Substitutions in a minibinder against a Limosilactobacillus PepSY domain-containing protein

The starting design is a 76-residue minibinder that rests its first and third helices on a PepSY domain-containing protein from Limosilactobacillus. All structures and binding outcomes here are computed, and none is measured.

Target sequence, possibly one domain of the protein: MVSVLGLAGLAGYSAGYLLADRGLSSEQVLRHVINTFEANGEIIGTWIHKHPEKYPYQDSILRVYHGGFRQQVGYEILSYEFFVDRRTGTVVELQLTDSTEAK

Starting binder: ARERRERAERLARALVRAMLYLLERNRTPRARRAAREMYRRLERILRAGSPEAERQIKRAFTRFLLEALFPILVPA

Folding the sequences together gives this model.
């Protein structure tokens, strides 16, 4: 599992969203993740769990949205999963889960 | 064991191809440094031949992505 502790860039663009008392919605999180990665290649599939999950992080427990996307990067199709802190929009974990050759 | 090594090597080659594609789209010094680091990590992983090589290769690519391309978001 790759720790992405320094992936605070998504949280940076969320300043207006952080002022909302309830945190980000799953739709907001998915949209921002897709917008971040869209420049790297065509997004060909996405998913996100509607409800946050508990995510142990250091000495506390975060509430995160768990989602994924598939993307064509050149001749490869890469599958990612992400875990995003609901309150801040910070990507706390990003995993490459699969790589297959595109047709 | 031999089959596992071959899968790890195929994965590493696939991810190097993806890395090169991404570098064509982002030619900054930051991206080049991240790419060199990824190459070094992949070499070490493949030489070690650990049963966890595939997981380690995936981690190396994810680190490259984050180091090379992040952050490029602008707040809305």
């Amino acid at each position: 599992m790759v720790s992405v502790l320094g992936l605070a860039g998504l949280a940076g663009y969320s300043a207006g969203y952080l002022l909302a008392d309830r945190g980000l919605s799953s739709e907001q999180v998915l949209r921002h993740v897709i917008n971040t990665f869209e420049a790297n290649g065509e997004i060909i599939g996405t998913w996100i769990h509607k409800h946050p999950e508990k995510y142990p992080y250091q000495d506390s427990i975060l509430r995160v949205y768990h989602g994924g996307f598939r993307q064509q990067v050149g001749y490869e199709i890469l599958s990612y999963e992400f875990f995003v802190d609901r309150r801040t929009g910070t990507v706390v974990e990003l995993q490459l889960t699969d790589s297959t050759e595109a047709k | 064991a031999r089959e596992r090594r071959e899968r790890a090597e195929r994965l590493a080659r696939a991810l190097v191809r993806a890395m090169l594609y991404l570098l064509e789209r982002n030619r900054t010094p930051r991206a080049r440094r991240a790419a060199r680091e990824m190459y070094r990590r992949l070499e070490r992983i493949l030489r070690a031949g650990s049963p966890e090589a595939e997981r380690q290769i995936k981690r190396a690519f994810t680190r490259f992505l984050l180091e090379a391309l992040f952050p490029i978001l602008v707040p809305a």

On binder helix 1, Leu15 meets target Leu96, Arg17 forms a salt bridge with target Glu76, and Ala18, Tyr21 and Leu22 gather around target Val73. On helix 3, Lys58, Phe61, Thr62 and Leu65 cover a largely hydrophobic strand surface formed by target Leu78, Tyr80, Leu94 and Leu96. The binder's tail lies near the target's N-terminal segment. Each variant is made from, and compared with, the incumbent, the best design so far. Substitutions are always in the binder.

1. Isoleucine in place of Leu22, with methionine in place of Phe70, gives a predicted gain. On helix 1, Ile22 keeps leucine's contacts with target Asn40 and Val73. In the tail, Phe70 lies against target Gly9, whereas Met70 has no consistent partner in the shifted pose. This variant cannot separate the two substitutions, and both carry forward.

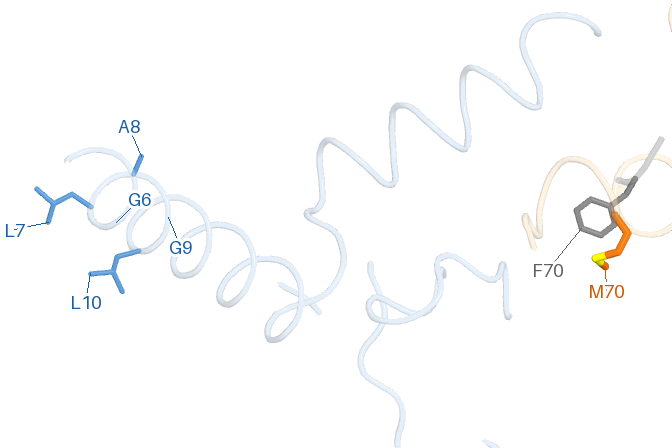
Methionine (orange) in place of Phe70 (gray), with target residues Gly6 to Leu10 (blue). The close-ups each come from a single predicted structure, whose polar contacts are dashed; some don't hold up in repeat predictions, and the text doesn't count them.

2. Glutamine in place of Ile22 is computed to be highly unfavorable. The contacts with target Asn40 and Val73 give way to a complex that cannot be reliably modelled. A polar amide probably makes a poor cover for the nonpolar valine.

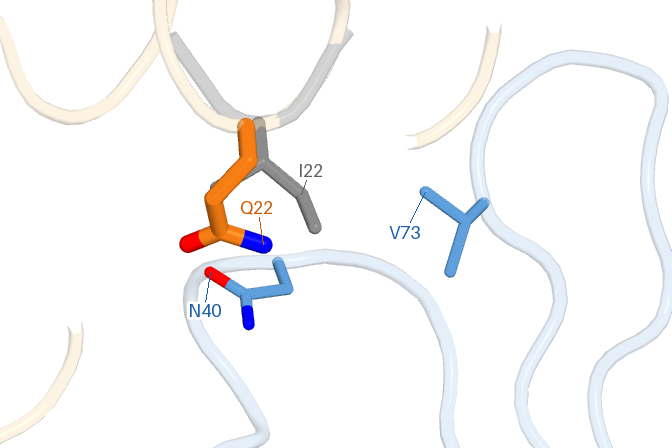
Glutamine in place of Ile22, overlaid on the earlier pose beside target Asn40 and Val73.

3. Serine in place of Ala1 has a positive predicted effect. Neither residue makes lasting contact with the target from the binder's N-terminus, so contacts at this position do not explain the gain. Ser1 joins the incumbent.

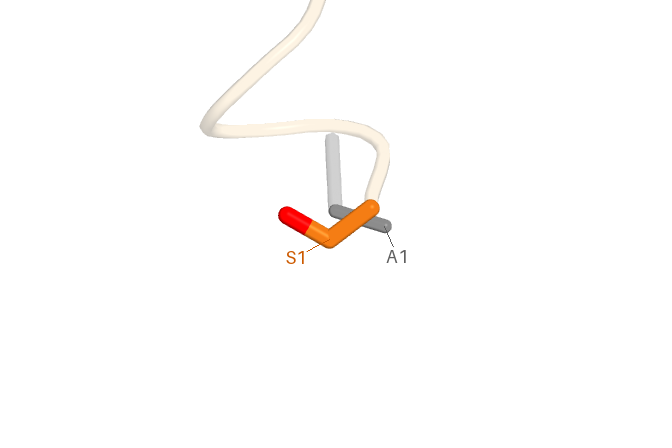
Serine in place of Ala1, with no target residue close enough to draw.

4. With phenylalanine in place of Leu65, the variant is expected to be a weaker binder. From helix 3, leucine touches target Phe37, Tyr80 and Leu94, and the ring trades Leu94 for target Asn40. The binder moves, and although its Thr62 gains a hydrogen bond to target Tyr80, its Arg25 and Asn26 lose hold of target Asn40. The ring may be too bulky for the original fit.

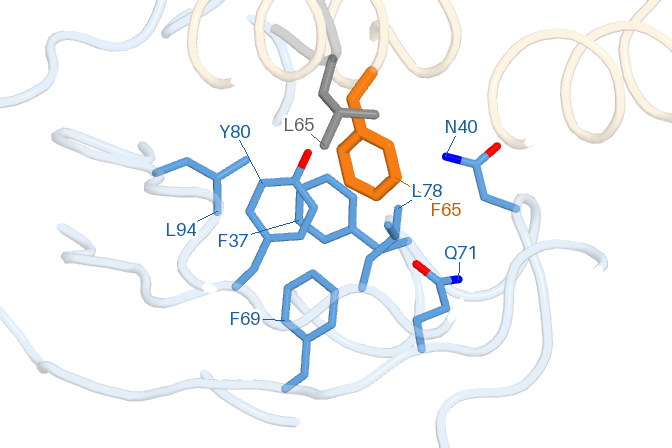
Phenylalanine in place of Leu65, among target residues including Phe37, Asn40, Tyr80 and Leu94.

5. Tyrosine in place of Leu15, with threonine in place of Asn26, brings a large predicted loss. In the incumbent, Leu15 rests on target Leu96, and Asn26, in the loop after helix 1, hydrogen-bonds to target Asn40. The variant has no dependable placement. Crowding by the ring, loss of the hydrogen bond, or both could be responsible.

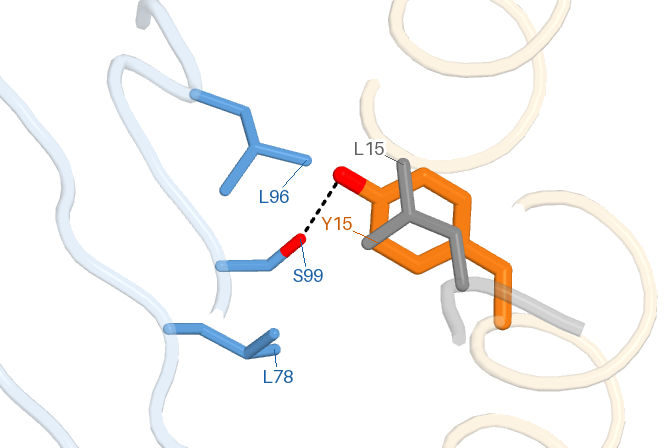
Tyrosine in place of Leu15, with target Leu78, Leu96 and Ser99.

6. Phenylalanine in place of Leu15, with histidine in place of Leu73, is predicted to be very harmful. Phe15 keeps target Leu96 and reaches target Ser99, but binder Ala18 leaves target Val73 and binder Lys58 leaves target Leu96. In the tail, His73 gives up leucine's faint contacts with target Gly6, Thr90 and Val91. The ring may prop the interface open, though neither substitution is isolated.

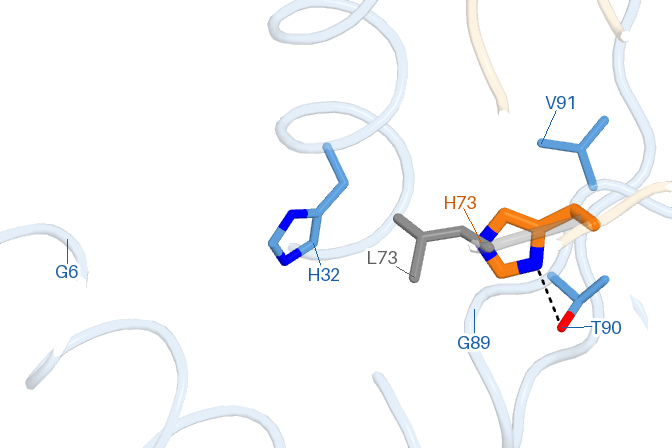
Histidine in place of Leu73, with target residues including Gly6, Thr90 and Val91.

7. For methionine in place of Thr62, the predicted effect is strongly negative. This helix 3 threonine hydrogen-bonds to the backbone of target Leu94 and nestles against target Leu94, Gln95 and Leu96. With methionine, no convincing complex emerges, plausibly because the longer side chain lacks the hydroxyl and needs more room than the strand allows.

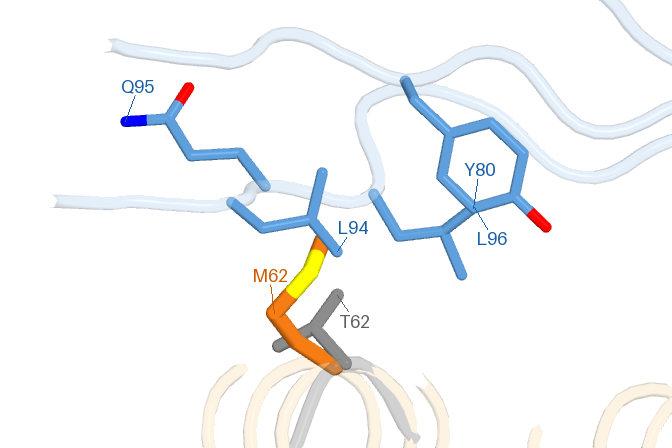
Methionine in place of Thr62, overlaid on the earlier pose with target Tyr80, Leu94, Gln95 and Leu96.

8. Methionine in place of Lys58, with alanine in place of Pro75, is expected to make a much weaker binder. Lys58 on helix 3 lies against target Leu96, while Pro75 in the tail has no stable partner in the incumbent. The variant's position on the target is uncertain. Methionine could mimic lysine's hydrocarbon stem but not its charge, although the pairing leaves the cause open.

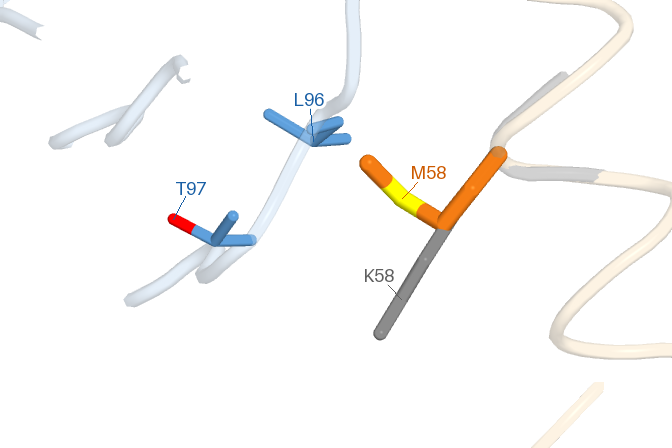
Methionine in place of Lys58, overlaid on the earlier pose near target Leu96 and Thr97.

9. Alanine in place of Pro75, on its own, is predicted to be harmless but no improvement. Neither residue engages the target, though the incumbent's contact between Met70 and target Phe37 lapses. This points to the Lys58 substitution as the likely source of the loss in variant 8. The incumbent keeps Pro75.

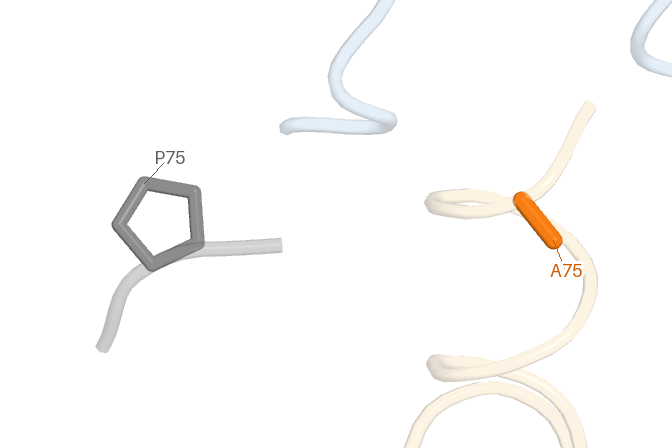
Alanine in place of Pro75, with the earlier binder overlaid on the new pose and no target residue nearby.

10. Isoleucine in place of Leu11 yields a predicted loss. Both side chains only graze target Ser99 from helix 1, so the contacts offer no explanation. Isoleucine branches next to the backbone and may suit the helix less well here.

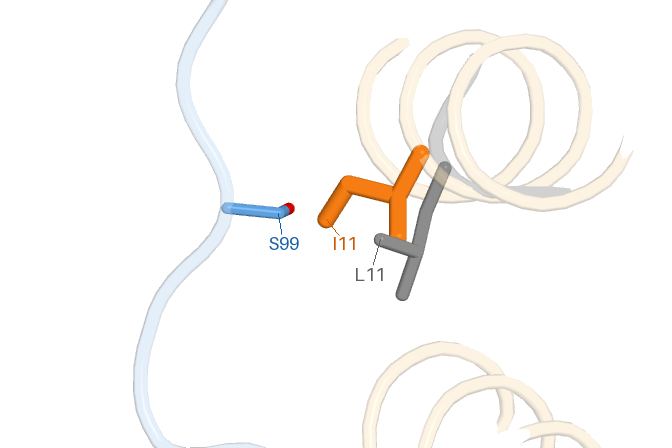
Isoleucine in place of Leu11, near target Ser99.

11. Leucine in place of Ile22, restoring the starting residue, is computed to be unfavorable. Both reach target Asn40 and Val73, but the binder settles differently. Its Arg25 and Asn26 lose target Asn40 and its Leu65 loses target Leu94, while new contacts form with target Leu7 and Thr36. Isoleucine's shape appears to seat the neighboring residues better, suggesting that it contributes to the gain in variant 1.

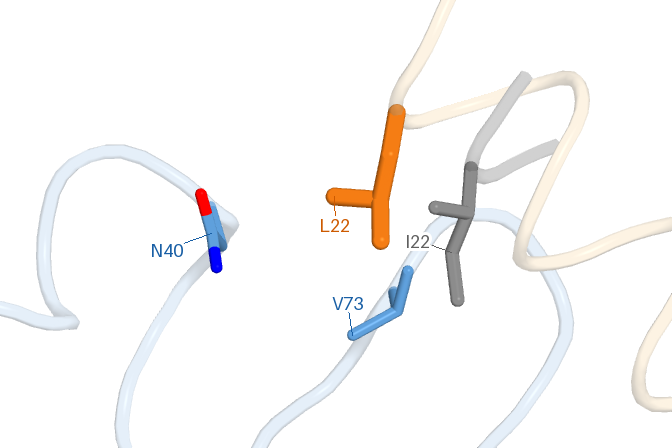
Leucine in place of Ile22, beside target Asn40 and Val73.

12. Tyrosine in place of Phe61 produces a large predicted loss. The helix 3 ring still sits on target Leu78 and Tyr80, but the pose changes, parting binder Thr62 from target Gln95 and Leu96, and binder Met70 from target Thr36. The added hydroxyl is probably hard to accommodate in this hydrophobic patch.

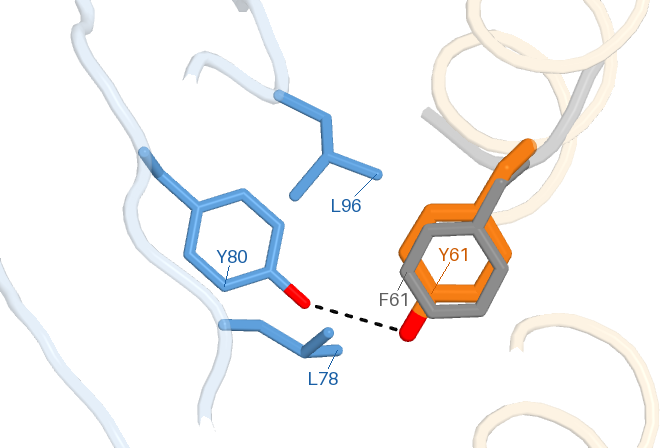
Tyrosine in place of Phe61, with target Leu78, Tyr80 and Leu96.

13. Lysine in place of Arg17 is predicted to be very harmful. The salt bridge from helix 1 to target Glu76 disappears, lysine finds no other steady partner, and binder Met70 slips off target Thr36 as the binder shifts. Positive charge alone seems insufficient without arginine's reach and broad hydrogen-bonding guanidinium group.

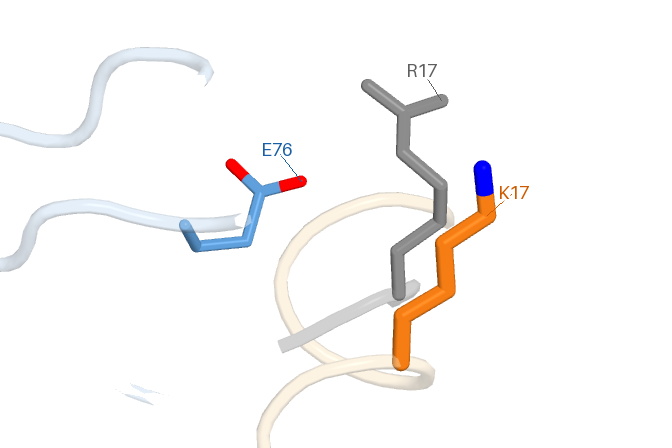
Lysine in place of Arg17, with target Glu76.

14. Tryptophan in place of Leu15 has a strongly negative predicted effect. The indole retains target Leu96 and adds target Leu78, yet the binder is displaced. Its Ala18 loses target Val73 and its Thr62 loses target Gln95 and Leu96, although its Ile72 picks up target Thr36. A large ring here apparently disrupts more packing than it supplies, which also fits variants 5 and 6.

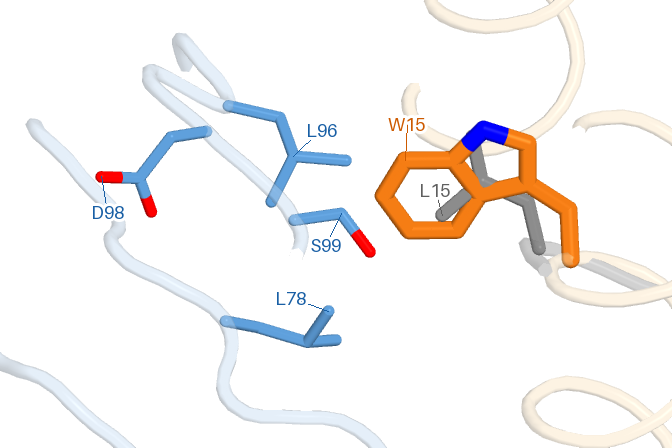
Tryptophan in place of Leu15, with target Leu78, Leu96, Asp98 and Ser99.

15. With valine in place of Ile22, a much weaker binder is expected. Valine keeps target Asn40 but no longer reaches target Val73. In the altered pose, binder Met70 leaves target Thr36 and Phe37, and binder Ile72 and Leu73 move onto that threonine. Valine shares isoleucine's branching but is one carbon smaller, so length seems to matter as well as shape.

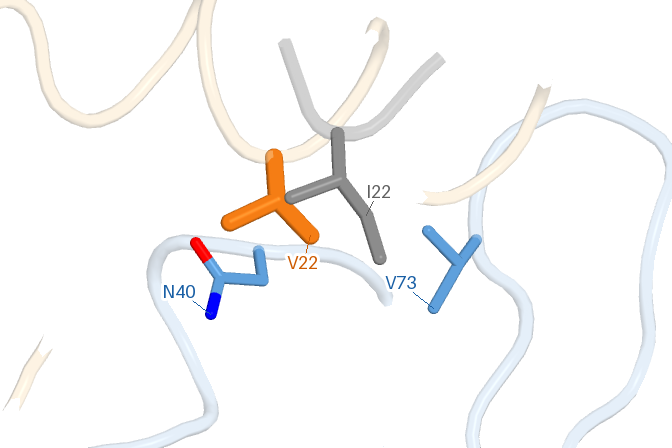
Valine in place of Ile22, with target Asn40 and Val73.

16. Tryptophan in place of Leu15, with glutamate in place of Leu73, is computed to be highly unfavorable. The incumbent's Leu15 contacts target Leu96 and its Leu73 only brushes the target, whereas the variant cannot be placed with confidence. Tryptophan alone suffices for a large loss in variant 14, so the glutamate's effect is unknown.

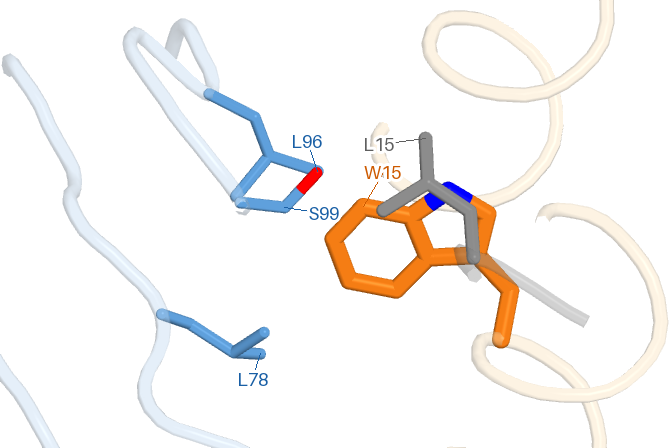
Tryptophan in place of Leu15, with target Leu78, Leu96 and Ser99.

17. Aspartate in place of Leu73 is predicted to be helpful. Leucine's marginal contacts with target Gly6, Thr90 and Val91 vanish, and aspartate forms no persistent ones. The contacts do not account for the gain, though a charged residue may suit an exposed tail better than a hydrophobic one. Asp73 is retained.

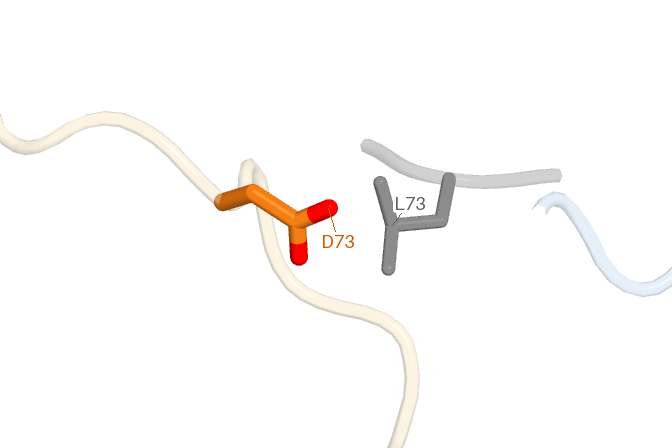
Aspartate in place of Leu73, with the earlier binder overlaid on the new pose and no target residue in range.

The best design overall is variant 17, which carries Ser1, Ile22, Met70 and Asp73. It is expected to be a much stronger binder than the starting design, and its interface is modelled with confidence.

Final binder: SRERRERAERLARALVRAMLYILERNRTPRARRAAREMYRRLERILRAGSPEAERQIKRAFTRFLLEALMPIDVPA

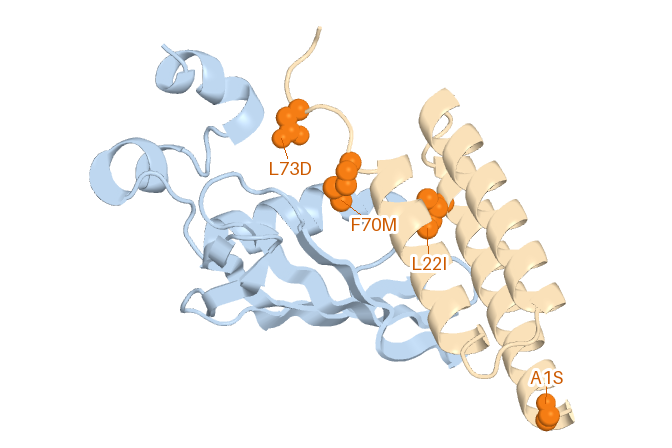
The final complex, with the target pale blue, the binder pale orange and side chains that differ from the start as orange spheres.

On binder helix 1, the predictions favor leucine at position 15 against target Leu96, arginine at 17 for target Glu76, and isoleucine at 22 spanning target Asn40 and Val73. On helix 3, they favor phenylalanine at 61 and leucine at 65 on the hydrophobic surface around target Tyr80, threonine at 62 to bond with the backbone of target Leu94, and probably lysine at 58. Binder Ala18 and Tyr21 on target Val73, binder Arg25 and Asn26 on target Asn40, and binder Leu66, Leu69 and Met70 around target Phe37 and Val91 complete the modelled interface, though none is varied alone. Away from it, serine at 1 and aspartate at 73 are preferred.

The predictions disfavor aromatic bulk at binder positions 15 and 65, added polarity at 22 and 61, a shorter side chain at 22, methionine at 62 and isoleucine at 11. This target appears to require closely matched side chains, since even lysine for arginine at 17 or tyrosine for phenylalanine at 61 brings a large predicted loss.